Researcher: A tryptophan sits among leucines and arginines at the binding site of our target, Replication protein P from Pseudomonadota.

The target is: MKLQTSSISPLNDWLEPRQALDGLALIDHLFNRLDGLYPNKWRAAFANDMAIANWRTAWAEGFADEGVTADEVRAGLKACRRREWPPSFAEFFKDCRPSSDYQVALMEAVEQMGRRESGTDRWSHPAIYWAAVKIGSYDLSRKTLRELQPEWNRAFGDQLALGRWPEIPERRPALPAPGHTHSAEVGKETIKDMLRRLKGEADDYAKGKSESVDGA

The starting minibinder, 65 residues long, is: MPEPDPDDLSWLALMFDLSADPPAFRRRAAENGVVAVLRRGDIVREYRYENGRWRLTATTDLADR

Backbone model:
Amino acid sequence: MKLQTSSISPLNDWLEPRQALDGLALIDHLFNRLDGLYPNKWRAAFANDMAIANWRTAWAEGFADEGVTADEVRAGLKACRRREWPPSFAEFFKDCRPSSDYQVALMEAVEQMGRRESGTDRWSHPAIYWAAVKIGSYDLSRKTLRELQPEWNRAFGDQLALGRWPEIPERRPALPAPGHTHSAEVGKETIKDMLRRLKGEADDYAKGKSESVDGA
Amino acid sequence: MPEPDPDDLSWLALMFDLSADPPAFRRRAAENGVVAVLRRGDIVREYRYENGRWRLTATTDLADR
């Protein structure tokens, strides 16, 4: 029942049925994903179908009212893997947005970009990662937090304003070290091949970033 | 060269993440071709999943009909 409509009811992308999702809306699949993450906890919290319908409307309207983007929901959903209990809307909404503490986010960026070389990096939110990429691993590893702060405030603030982020790329294997003693001519060819591979990996990295954020 | 809308790409990526079996869904999409239609107001955009990415294949302005 649409009990009342005291304001214009905007199109809500969360409630739009999708053929690719077997006619269900994204919000319905979010419900089912949370049910899968929290067996015997999520669905058990709903007394009946009306309670589920009320949840459906409340969360879809909450996302629309707060301007929550699809990428923010993806981040919030990943954060749910670390919760023992299903979140309220307010808790989920906080997980959808990156931390507003710029210094905490910078400390994470410095630490996790350093771990990226070994593939052990863990990012709490993609906005932090992409801000770190904007600054670059060289500066993050060499500069103090004080030296980084103005550049970080700008880069991270820009990321917070975007509301959408490419997937964080999987770490590529380290390049093989050049490993032979050789004549100058052989050395040139070996170095040339190594540089070609490095350029290819840099291009793949930029291409992967471009594929995820390739806007007109 | 029509480019996909970045907000639509985010929604399409979320659709994969919310499927019941994301790896199987991606595999079926790559093998069979999945068409997704996204509407924002009067603008309807159609996408096809090809070669690991979404391509914008049609844009229709319903106000022009």

How do they meet?

Modeller: Mainly through the binder's first helix, which lies against target W14 and its neighbours. All structures and outcomes here are computed, with a prediction model, not an assay, judging each interface.

Researcher: Would L14→A in the binder count as an affinity-maturing change?

Modeller: No, it erodes predicted affinity. Binder L14, in the first helix, nestles against target W14, A70, V73 and R74. The alanine mutant cannot be placed reliably, but a lone methyl probably leaves this largely nonpolar hollow underfilled.

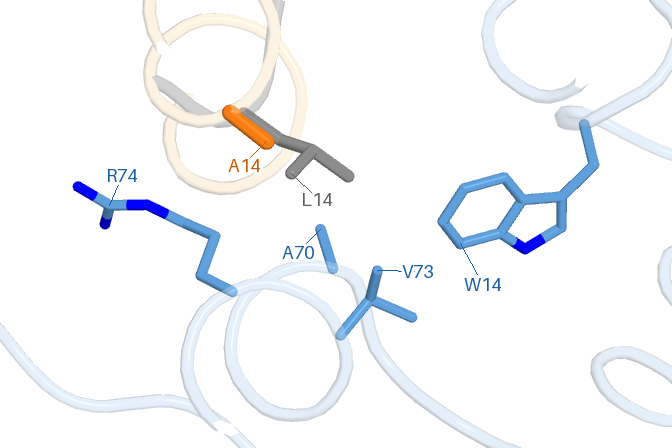
Binder L14→A beside target W14, A70, V73 and R74, with the old side chain gray, the new one orange and target residues blue. Dashes in these pictures mark polar contacts in a single prediction; a bond that most other predictions lack is treated as absent in the text.

Researcher: Describe what W11→I does to predicted affinity.

Modeller: It falls. Binder W11, on the same helix, spans target D13, W14, L26 and A70. With isoleucine no dependable arrangement emerges, perhaps because a small branched side chain cannot cover what the broad indole ring does.

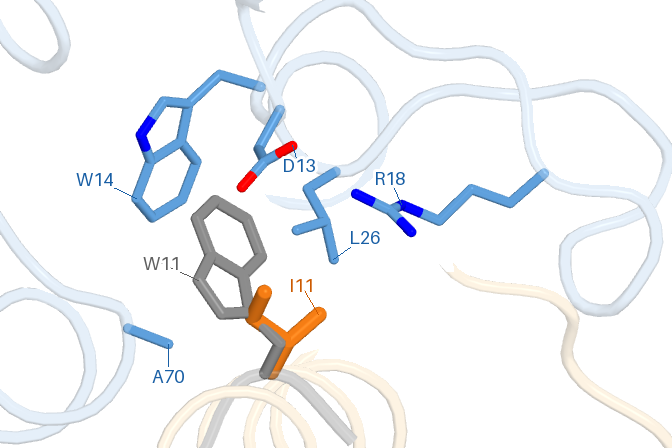
Binder W11→I with target D13, W14, R18, L26 and A70.

Researcher: Does L18→F weaken binding?

Modeller: Yes, it is predicted to. Binder L18 ends the first helix and rests against target H29, L30 and R33. The mutant's placement is uncertain. Phenylalanine is also hydrophobic, so I suspect its larger, rigid shape is the difficulty.

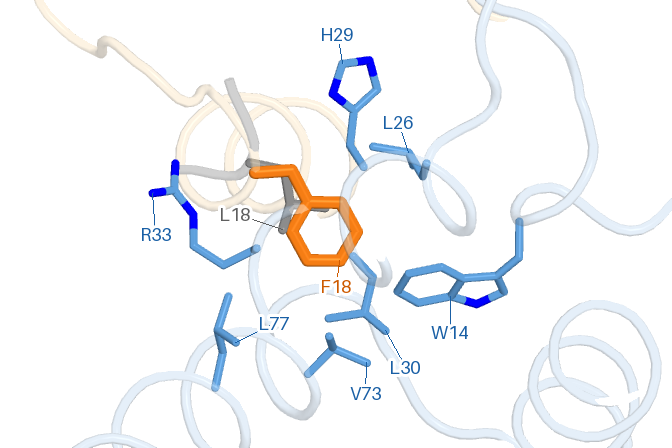
Binder L18→F, overlaid on the earlier pose, among target L26, H29, L30, R33 and L77.

Researcher: Were the binder to carry R26→V, how would it fare?

Modeller: Likely worse than the working design. Binder R26, in the second helix, has no lasting contact with the target, and the mutant has no clear placement, so contacts do not explain this. Valine's low helix propensity might unsettle the fold.

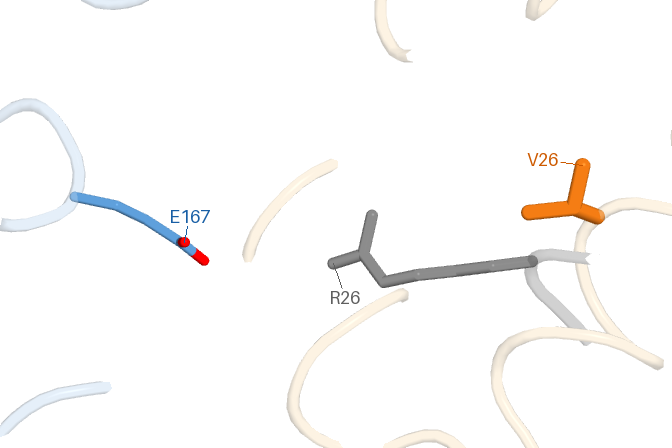
Binder R26→V, overlaid on the earlier pose, with target E167.

Researcher: Should S10→K be avoided?

Modeller: Yes, predicted binding drops. Binder S10, in the first helix, hydrogen-bonds to target D71. Lysine could in principle pair with that aspartate, yet the mutant finds no convincing fit. Its long side chain may be ill suited to so close a partner.

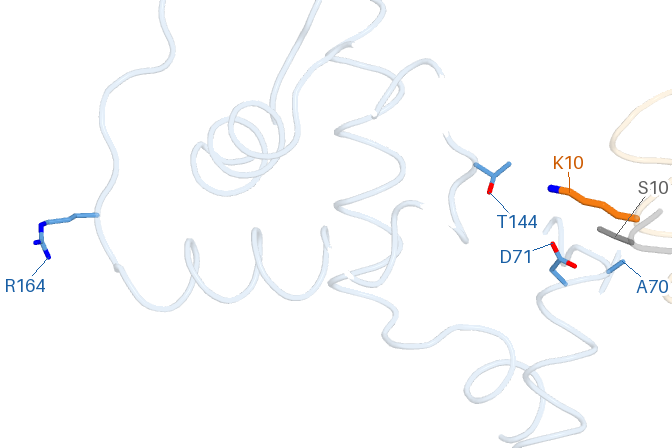
Binder S10→K with target A70, D71, T144 and R164.

Researcher: Would L14→I mature affinity?

Modeller: No, computed affinity declines. Leucine's fit against target W14, A70, V73 and R74 gives way to an uncertain complex. Isoleucine has the same size but branches nearer the backbone. Taken with alanine, this suggests the hollow needs shape as well as volume.

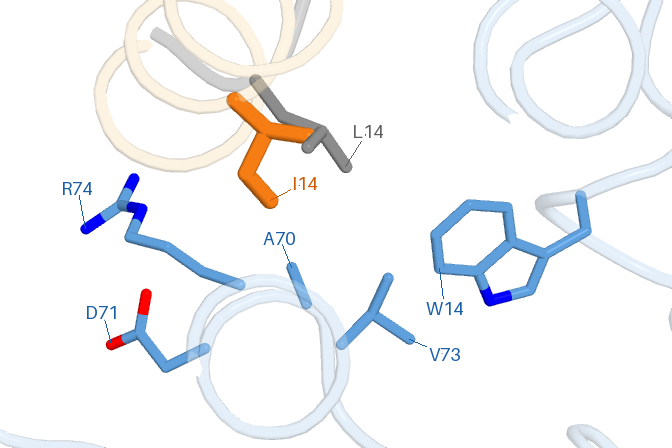
Binder L14→I with target W14, A70, D71, V73 and R74.

Researcher: What happens to predicted affinity with R53→K?

Modeller: It holds steady. Neither residue keeps a contact with the target from this spot on the binder's third strand, and the positive charge is conserved. The binder shifts its position without benefit, so the starting sequence remains the working design.

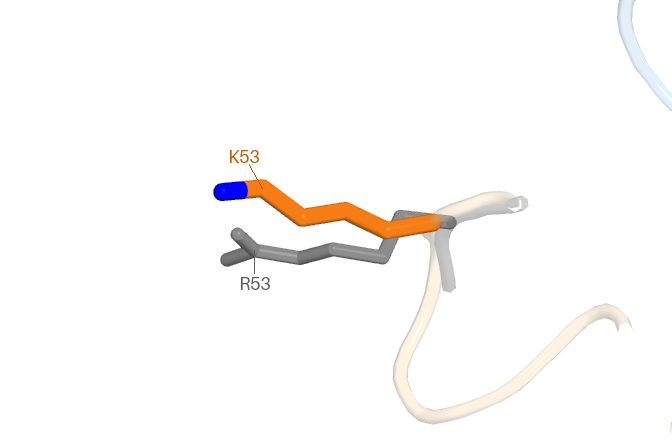
Binder R53→K, with the old binder overlaid on the new pose and no target residue near enough to draw.

Researcher: Does A36→F weaken binding?

Modeller: No, it strengthens predicted binding. Binder A36, on the first strand, makes no consistent contact, whereas phenylalanine reaches target R18 and A20. The binder also repositions, bringing its R39 against target L11 and parting its L18 from target H29. The ring probably helps by covering a target loop beyond alanine's reach. F36 joins the working design.

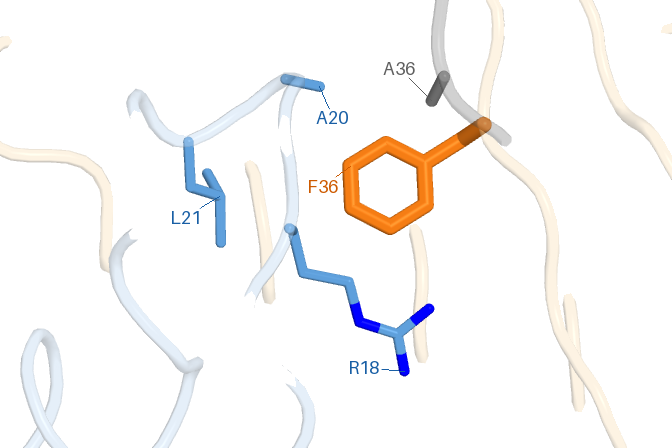
Binder A36→F with target R18, A20 and L21.

Researcher: How would F36→R fare against that working design?

Modeller: Likely worse. The ring lying on target R18 and A20 is removed, and the mutant cannot be positioned with confidence. Arginine has the reach, but may be repelled by target R18, whereas an aromatic face can lie comfortably against it.

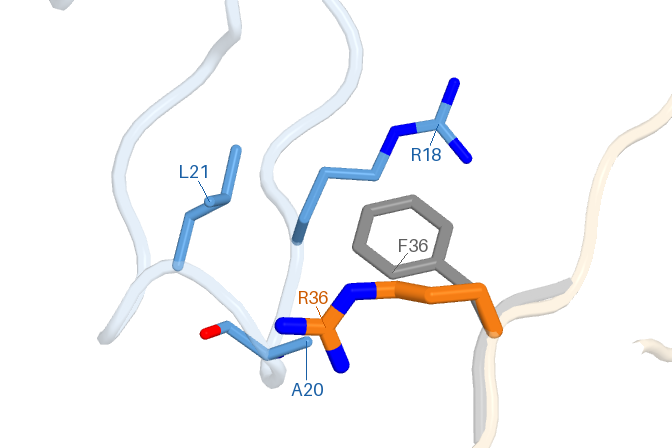
Binder F36→R, overlaid on the earlier pose, with target R18, A20 and L21.

Researcher: Is S19→P a change to avoid?

Modeller: Yes, predicted binding drops sharply. Binder S19, in the loop after the first helix, makes a backbone hydrogen bond to target R33. No trustworthy complex emerges with proline, which lacks an amide hydrogen and restricts the backbone, and so may distort this turn.

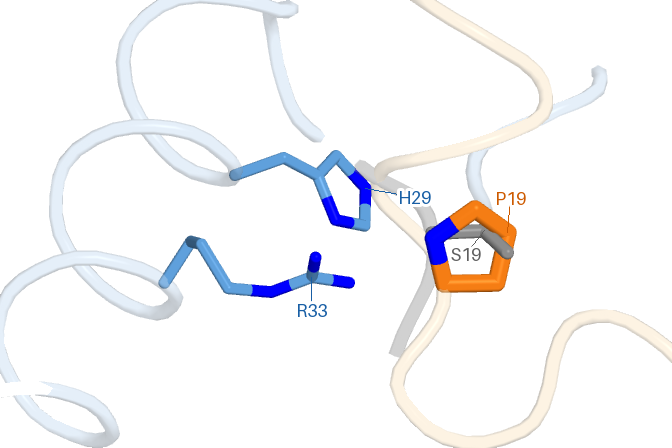
Binder S19→P, overlaid on the earlier pose, with target H29 and R33.

Researcher: Would D17→K be an affinity-maturing change?

Modeller: No, it severely erodes predicted affinity. Binder D17, in the first helix, forms a salt bridge with target R74 and a backbone hydrogen bond to target R33. Where the mutant sits is unclear, but reversing the charge presumably turns attraction into repulsion beside these arginines.

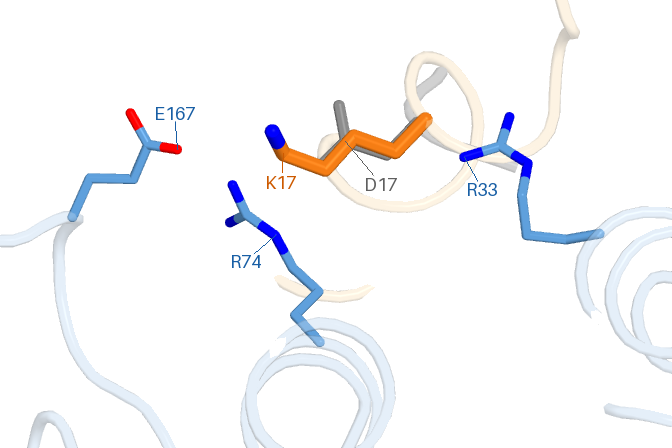
Binder D17→K, overlaid on the earlier pose, with target R33, R74 and E167.

Researcher: Describe the effect of L38→N.

Modeller: Predicted affinity falls. Binder L38, on the first strand, only grazes target R18, and the mutant has no well-defined placement. So faint a contact hardly explains the loss. Asparagine may suit the strand poorly, or be too short to find a polar partner.

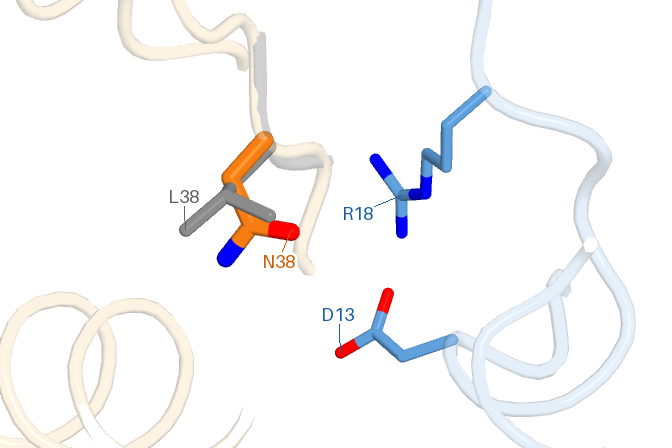
Binder L38→N, overlaid on the earlier pose, with target D13 and R18.

Researcher: Does M15→R weaken binding?

Modeller: Yes, greatly, in the prediction. In the working design, M15 on the first helix just brushes target L21 and L26. The arginine mutant settles into no reliable arrangement, plausibly because it pushes a charge against leucines that cannot compensate for the water it gives up.

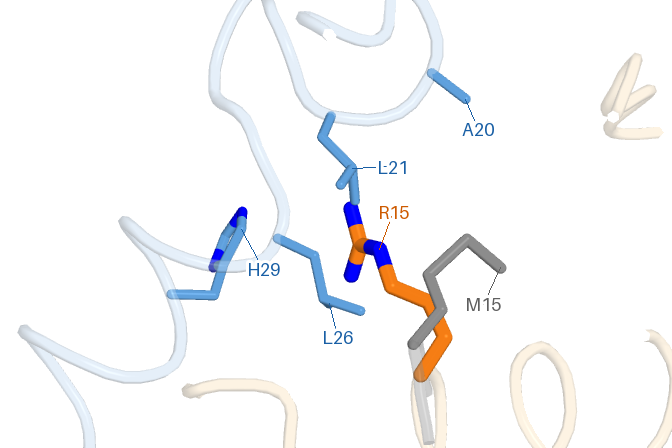
Binder M15→R, overlaid on the earlier pose, with target A20, L21, L26 and H29.

Researcher: Were the binder to carry L38→Q, how would it compare?

Modeller: Likely on par with the working design. Glutamine replaces leucine's light touch on target R18 with hydrogen bonds to target D13 and R18. Target A20 now meets binder M15 instead of F36, and binder L18 regains target H29. These trades may cancel, especially as exposed hydrogen bonds compete with water. A polar residue is evidently tolerated here, with glutamine perhaps reaching partners that asparagine cannot. The working design keeps L38.

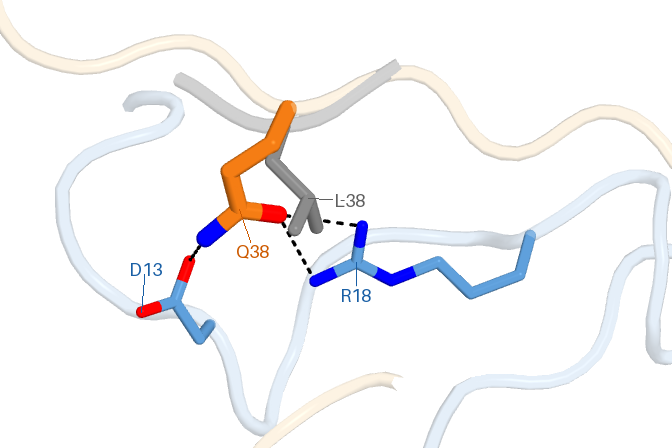
Binder L38→Q with target D13 and R18.

Researcher: Should M15→F be avoided?

Modeller: No, it gives predicted binding a large boost. Where methionine merely skims target L21 and L26, phenylalanine presses against both and reaches target R18, although binder R39 loses contact with target L11. Considering the arginine result too, I infer a partly empty hydrophobic space that a broad, uncharged ring fills well. F15 is carried forward.

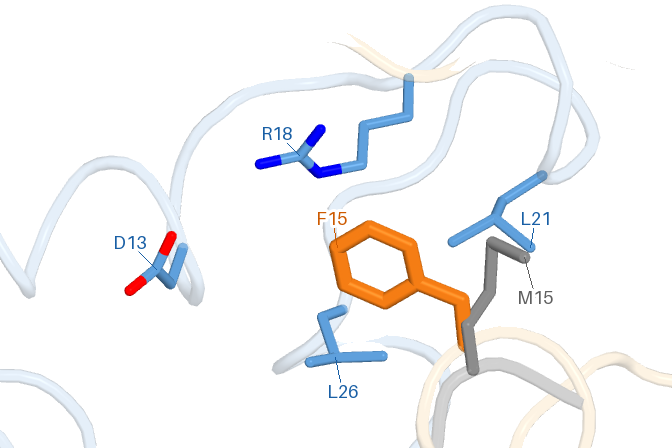
Binder M15→F with target D13, R18, L21 and L26.

Researcher: Which design comes out best overall?

Modeller: The one carrying M15→F + A36→F, which is predicted to be far better than the start and has a confidently modelled interface.

Its sequence is: MPEPDPDDLSWLALFFDLSADPPAFRRRAAENGVVFVLRRGDIVREYRYENGRWRLTATTDLADR

Both new rings lie against target R18 and L21. Binder F25 also meets target L21, while binder V37 and G41 make backbone hydrogen bonds to target R18 and S7, respectively. The hydrogen bond from binder S10 to target D71 no longer appears.

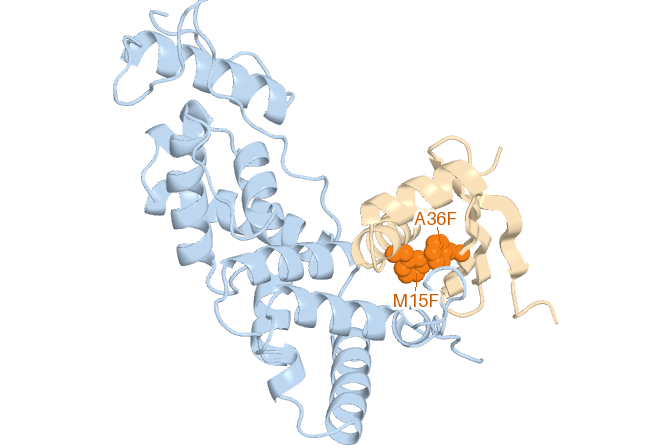
The whole final complex, with the target pale blue, the binder pale orange and the changed side chains, F15 and F36, as orange spheres.

Researcher: What does this target want from a binder?

Modeller: The predictions favor a helix with a closely fitted hydrophobic face: a broad tryptophan at binder position 11, and leucines at 14 and 18, set against the target surface around W14, L26, L30 and V73. They also favor phenylalanines at binder positions 15 and 36, covering the target loop from R18 to L21, with the larger step coming at 15.

Around that core, they favor an acidic binder D17 facing target R74, and a backbone at 17 and 19 able to hydrogen-bond to target R33. Salt bridges from binder D7 to target R164 and from binder R40 to target D13 appear in both the starting and final designs, though no mutant tests them.

The changes they most disfavor in the binder are positive charge at 15 or 17 and proline at 19. They also argue against isoleucine at 11, alanine or isoleucine at 14, phenylalanine at 18, lysine at 10, valine at 26, arginine at 36 and asparagine at 38. Glutamine at 38 and lysine at 53 are tolerated without gain. Aromatic bulk appears to pay where the binder falls just short of the target's loop, while the side chains already seated in the core are best kept in their present shapes.